A tyrosine on one strand of the target lies beneath a tryptophan and a phenylalanine of the binder, at one end of a site made of both strands and loops. The target is a fibronectin type III domain-containing protein from Paenibacillus, possibly just one domain of it, and the binder is an 87-residue minibinder. Every structure here is predicted, and each effect reflects a model's rating of the interface rather than a measurement.

Target sequence: MIAQAGAERTQSGDIYAPIWNAGNLTATDVNKTGMTLTWTAATDNIGVTGYNIYKAADGTYTEIASLGNVTTYKVTGLSKDTGYTFVIRAVDAAGNWSADGPGATVKTDHDNRDNNPGKEKRE

Starting binder: NQQQRRPFSRRTLRRLARRIFRRMVRRYVPPEHRPEAMRLLLRNLPNVISWVGFLRDRRQQIRRLRRIGRQKIQRFLPQNGLPFQQQ

That tyrosine is the target's Y61, and it meets the binder's second helix, while the third helix lies along the target loops around Y16–W20 and W97–D100. Substitutions always refer to the binder. Each design is made from, and compared with, the running best, initially the starting binder.

The first design combines W51M and R75Q. W51, on helix 2, contacts target Y54, Y61, V87, I88, R89, D100 and G101. R75, on helix 3, lies against target Y16 and I19, hydrogen-bonds to the backbone of A17 and T43, and forms a salt bridge with D44. The result is a large predicted loss. The model cannot place this binder reliably, so there are no new contacts to read. Methionine lacks the broad ring and glutamine the charge, and either could matter.

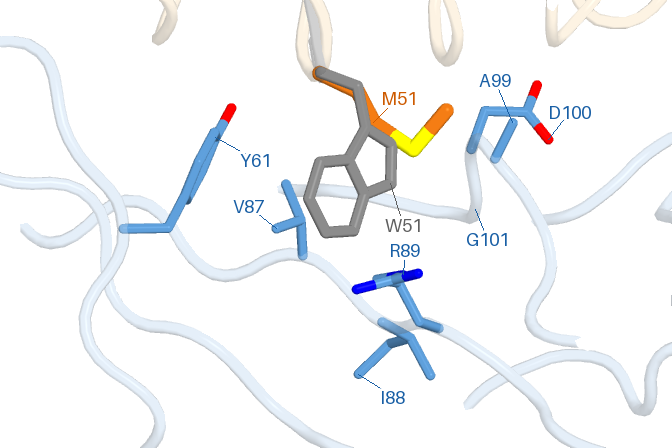
W51M laid onto the earlier pose near target Y61, V87 and R89, with the old side chain gray, the new one orange and target residues blue. Only one of the repeated predictions is pictured each time, with dashes for its possible hydrogen bonds; the discussion ignores those that don't recur across predictions.

Next come F54H and R75D. F54 rests on target A56, Y61 and T85, and R75 again gives up its place beside D44. This pair is much less likely to bind, by the model, and its position is uncertain. Aspartate would face a like charge in D44, while histidine brings polarity to a largely nonpolar patch; their effects cannot be separated.

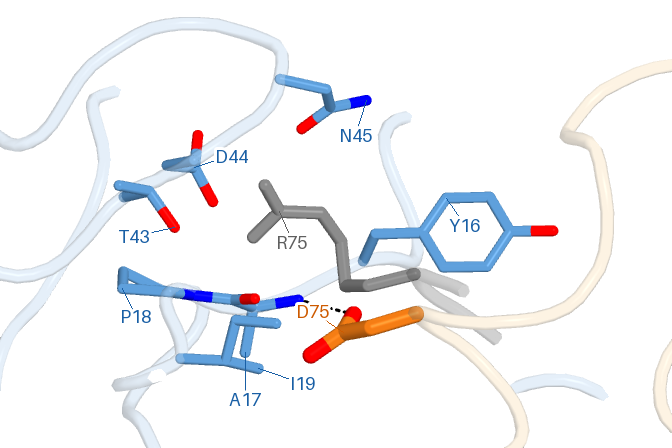
R75D with target Y16, I19, T43 and D44.

V48H with R75Y changes a helix 2 valine that only grazes target D100, along with the same arginine. The modelled interface deteriorates sharply, leaving no dependable arrangement. Tyrosine cannot form a salt bridge, though the bulkier histidine may also be at fault.

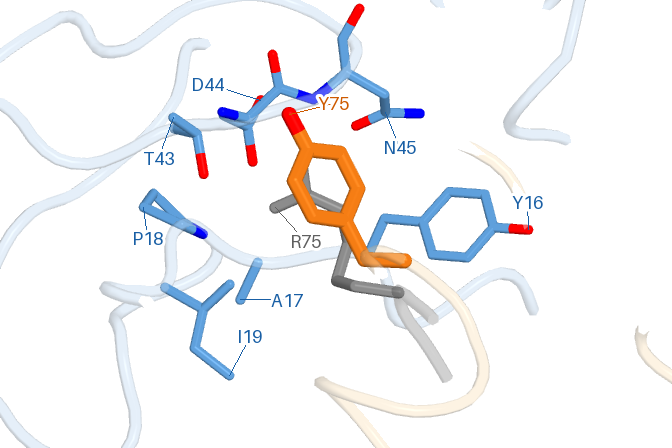
R75Y beside target Y16, A17, I19 and D44.

R75Q now appears alone, replacing the side chain that spans target Y16, I19 and D44. It is computed to be strongly unfavorable, and the binder finds no settled position. This substitution is therefore enough to cause a large loss without W51M. Glutamine can donate hydrogen bonds, but is probably too short, and lacks the charge, to keep arginine's partners.

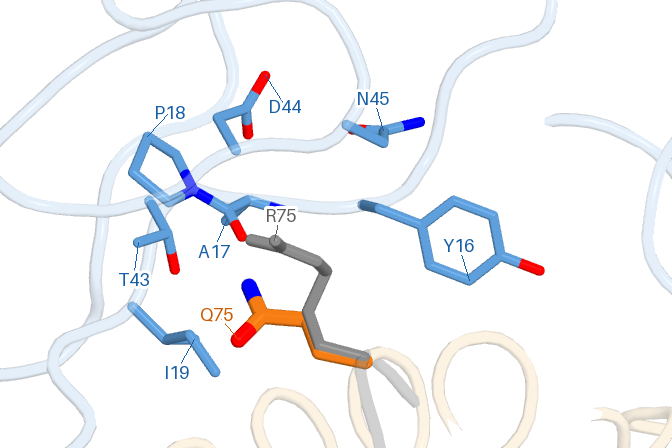
R75Q superimposed on the earlier pose, with target A17, T43 and D44.

N44H alters a helix 2 asparagine that sits against target N21. A predicted loss follows, smaller than the preceding ones. With the placement unresolved, one can only suggest that a ring fits this loop less well than a compact amide.

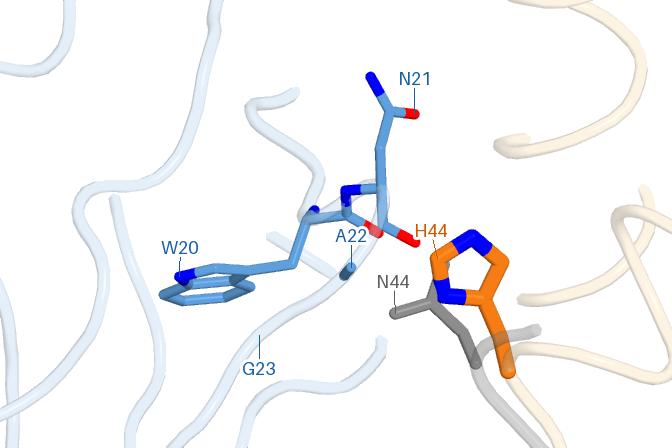
N44H next to target W20, N21, A22 and G23.

One helical turn away, L40R replaces a leucine that also touches target N21. The design is less likely to bind, by the model, and yields no trustworthy contacts. A long, charged side chain may be a poor replacement for leucine's modest packing.

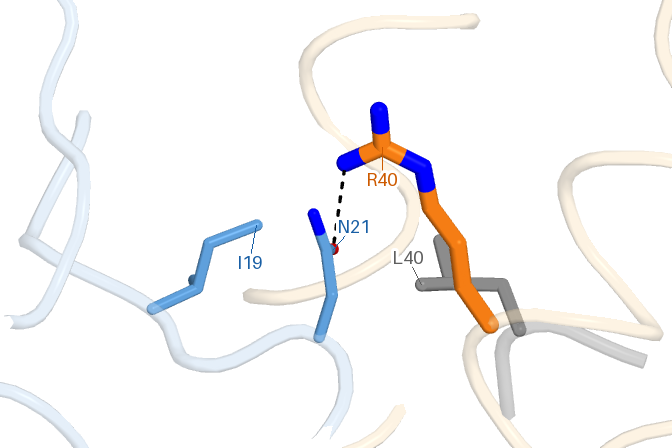
L40R with target I19 and N21.

The next design pairs Q71R with P78Y. Q71, on helix 3, nestles against target A17, S98 and A99 and hydrogen-bonds to the backbone of W97 and A99; P78, in the following loop, touches Y16. Together they are predicted to destabilize the complex, whose geometry becomes uncertain. Arginine may overshoot the glutamine's backbone partners, or removing proline may loosen the loop.

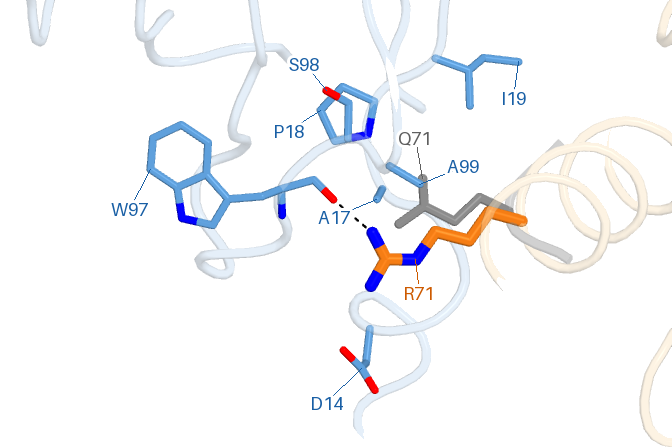
Q71R among target A17, W97, S98 and A99.

W51R, on its own, replaces the tryptophan lying across target Y61, V87, R89 and G101. The predicted loss is large, and the model settles on no binding mode. Arginine would likely cover the nonpolar surface poorly while bringing positive charge near target R89. The methionine variant is also consistent with a need for the broad ring, though it was never tried alone.

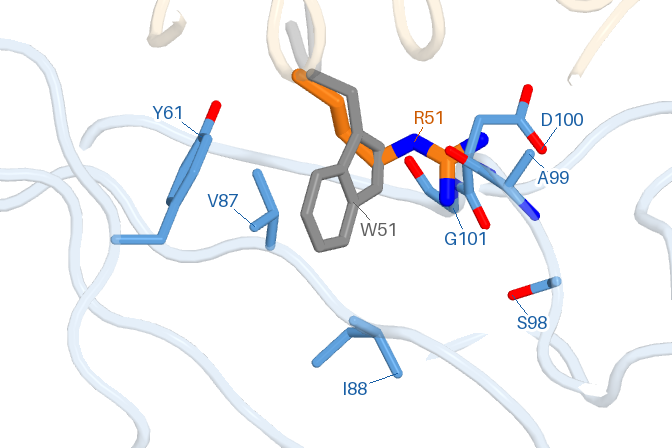
W51R overlaid on the earlier pose, with target Y61, V87, D100 and G101.

N47R changes a helix 2 residue that hydrogen-bonds to the backbone of target G23 and lies against G101. The modelled interface deteriorates greatly, with no reliable placement. Glycines let a helix approach the target's main chain closely, so there is probably little room here for arginine.

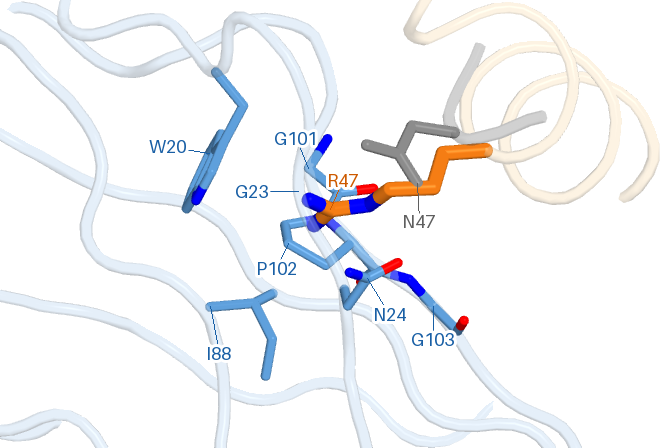
N47R set onto the earlier pose near target G23, G101, P102 and G103.

R75K keeps the positive charge that pairs with target D44 but changes the group that bonds to the A17 and T43 backbone. It is predicted to destabilize the complex severely, again without a clear pose. Charge alone is evidently insufficient. Arginine's flat guanidinium can donate hydrogen bonds in several directions, which may be what glutamine, aspartate, tyrosine and lysine all fail to reproduce.

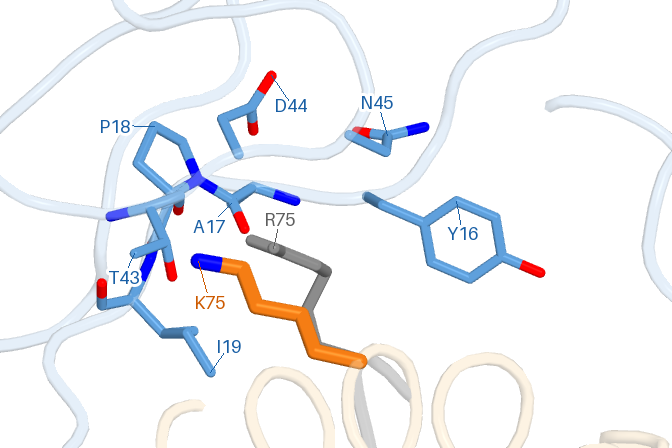
R75K laid over the earlier pose, with target A17, I19, T43 and D44.

In Q74F with F84L, the helix 3 glutamine touches target Y16, while the loop phenylalanine has no consistent target partner. The combination is computed to be unfavorable, and the model is unsure where it sits. An aromatic ring beside Y16 might seem attractive, but the known contacts neither explain the loss nor assign it to one substitution.

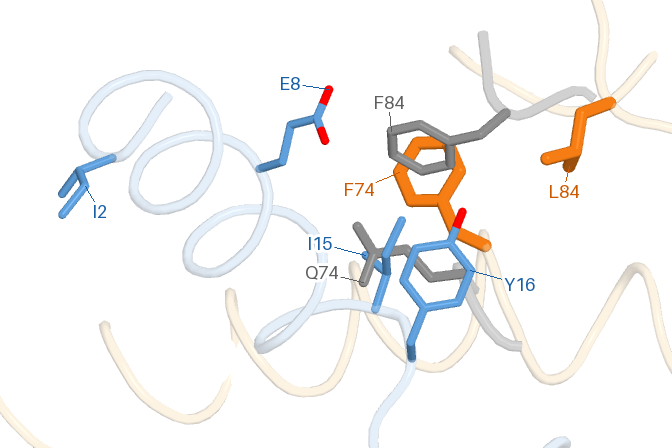
Q74F and F84L, with target I2, E8, I15 and Y16.

V48S isolates the valine that just brushes target D100. This binder is far less likely to bind, by the model, and has no dependable pose. So faint a contact does not explain the result. Valine may instead support the binder's own helix packing, a role that neither serine nor the earlier histidine would fill well.

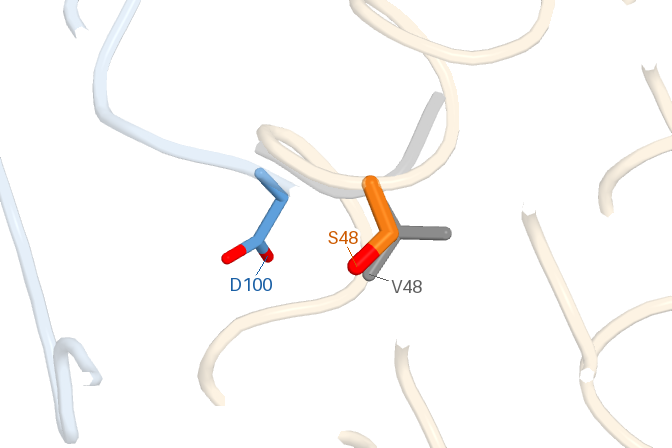
V48S placed on the earlier pose beside target D100.

R67K and L82I are both conservative substitutions. R67, on helix 3, leans on target A99 and lies near the like charge of R89; L82, in a loop, has no lasting target contact. The outcome is a large predicted loss, with the binder's location unresolved. The contacts offer little explanation, and either substitution could be responsible.

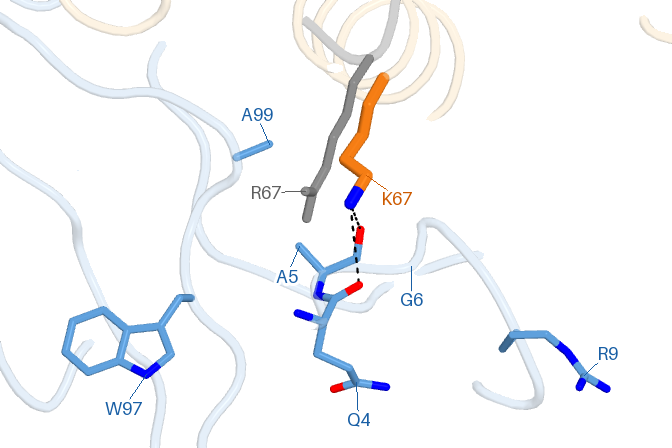
R67K with target R9, W97 and A99.

K72Y replaces a helix 3 lysine that hydrogen-bonds to the backbone of target W20 and forms a salt bridge with D100. The modelled interface improves greatly, and this becomes the running best. Y72 keeps the W20 backbone bond, hydrogen-bonds to D100, and lays its ring against I19 and D100. Tyrosine probably suits this spot because it satisfies the same polar partners while adding nonpolar contact. Elsewhere, binder N44 gains contact with target W20 and a hydrogen bond to the A22 backbone, while R75 loses its packing against Y16 and D44 and its bond to T43.

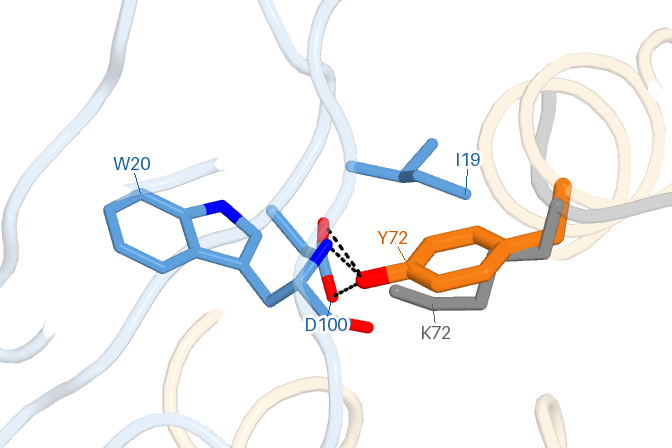
K72Y with target I19, W20 and D100.

With Y72 carried forward, the next design introduces L40I and Y72L, changing the leucine against target N21 and the tyrosine spanning I19, W20 and D100. The pair is computed to be highly unfavorable. The binder shifts: I40 hardly reaches N21, and L72 keeps only the I19 contact. Binder N44 trades target W20 for a hydrogen bond to N21, Q71 loses its bond to W97, and F76 moves against I19 and W20. Losing the tyrosine's hydrogen bonds is a plausible cause, since leucine supplies packing alone, but L40I may contribute.

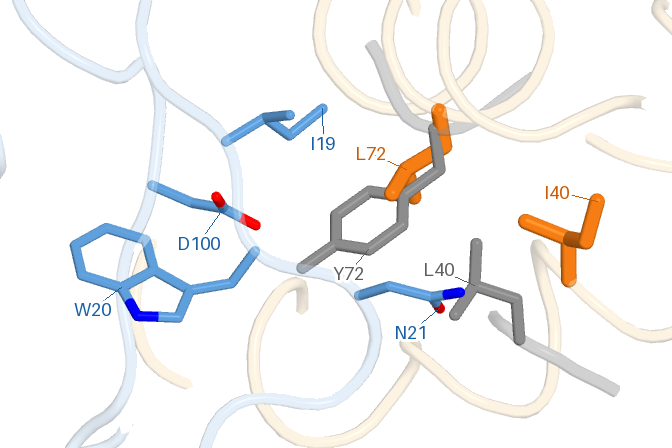
Y72L and L40I, with target I19, W20, N21 and D100.

N44I and Q71L exchange amides for hydrocarbon side chains. In the running best, N44 hydrogen-bonds to the backbone of target W20 and A22, and Q71 to that of W97 and A99. The design is predicted to destabilize the complex markedly, and no firm pose emerges. Neither new side chain can hydrogen-bond, so target backbone groups may be left without partners, though the share of each substitution is unknown.

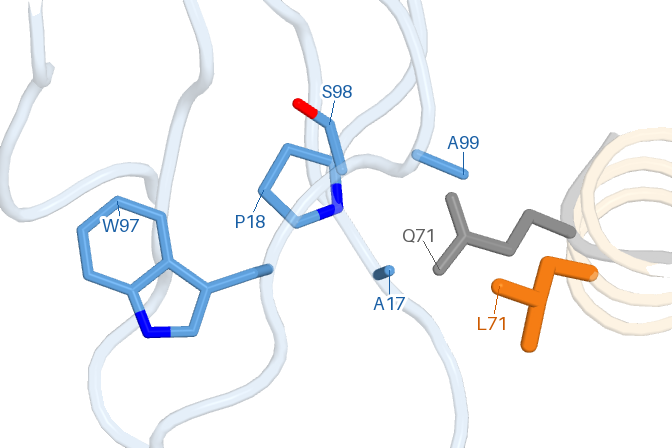
Q71L laid onto the earlier pose near target A17, W97, S98 and A99.

S50I comes together with R56P. In the running best, S50 on helix 2 only skims target Y61, and R56, in the loop beyond, touches G59. A predicted gain results, more modest than that of K72Y, and both substitutions enter the running best. I50 sits against target G103 and makes a backbone hydrogen bond to Y61, P56 scarcely meets G59, and binder N47 gains a bond to the G103 backbone. Isoleucine may fill space beside the target strand, and proline may stiffen the loop; neither can be credited alone.

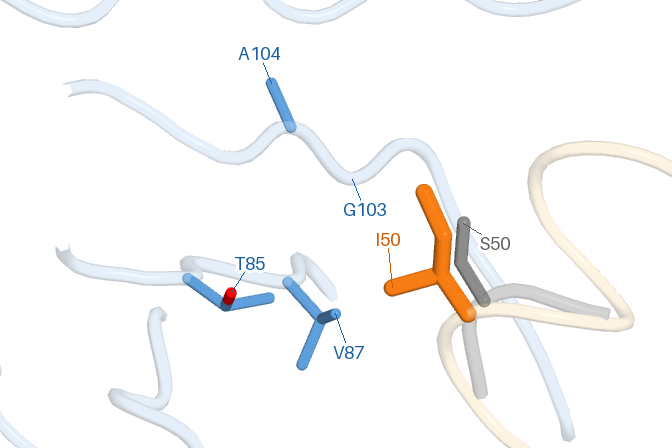
S50I beside target T85, V87, G103 and A104.

On that background, N44F and F84R replace the asparagine bonded to the target's W20 and A22 backbone and the phenylalanine with no steady partner. The modelled interface deteriorates substantially. F44 contacts target W20, D100, G101 and P102 but makes neither backbone bond, and R84 remains without a steady partner. Binder R43 loses its bond to target N21, and N47 its contact with G101. Wider packing apparently does not replace a small, well-placed amide, a reading that also fits histidine and isoleucine at 44, although F84R is not ruled out.

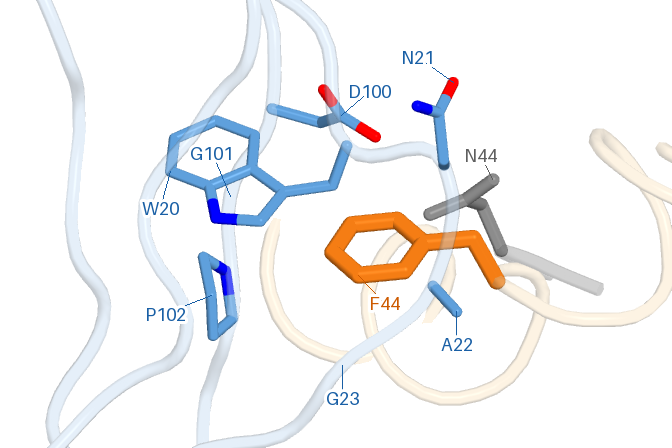
N44F with target W20, A22, D100, G101 and P102.

The best design overall carries S50I, R56P and K72Y. By the model, it is far more likely to bind than the starting binder, and its interface is predicted with confidence.

Final binder: NQQQRRPFSRRTLRRLARRIFRRMVRRYVPPEHRPEAMRLLLRNLPNVIIWVGFLPDRRQQIRRLRRIGRQYIQRFLPQNGLPFQQQ

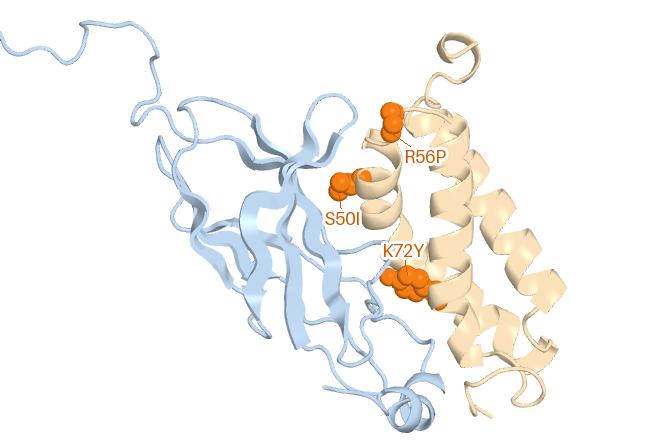
The whole final complex, with the target pale blue, the binder pale orange and side chains that differ from the start as orange spheres.

The predictions favor a binder that combines broad packing on this target's strands with hydrogen bonds to the backbone of its loops. On helix 2, that means tryptophan at 51 over target Y61 and V87, flanked by F54, with small amides at 44 and 47 for the W20–G23 loop and G103. Leucine at 40 and valine at 48 are worth keeping, and isoleucine at 50 with proline at 56 is favored as a pair. On helix 3, position 72 does best with tyrosine, which packs against target I19 while bonding to W20 and D100. Glutamine at 71 reaches the W97 and A99 backbone, though it was only changed in pairs. Arginine is preferred at 75, where it ends up contacting target A17 and I19, but its replacements were all tried before K72Y.

The predictions disfavor arginine at 40, 47 or 51, rings at 44, and, on the evidence of paired substitutions, purely nonpolar side chains in place of the hydrogen-bonding residues at 44, 71 and 72. They also caution against assuming that lysine can stand in for arginine, or that a residue with little target contact is free to change.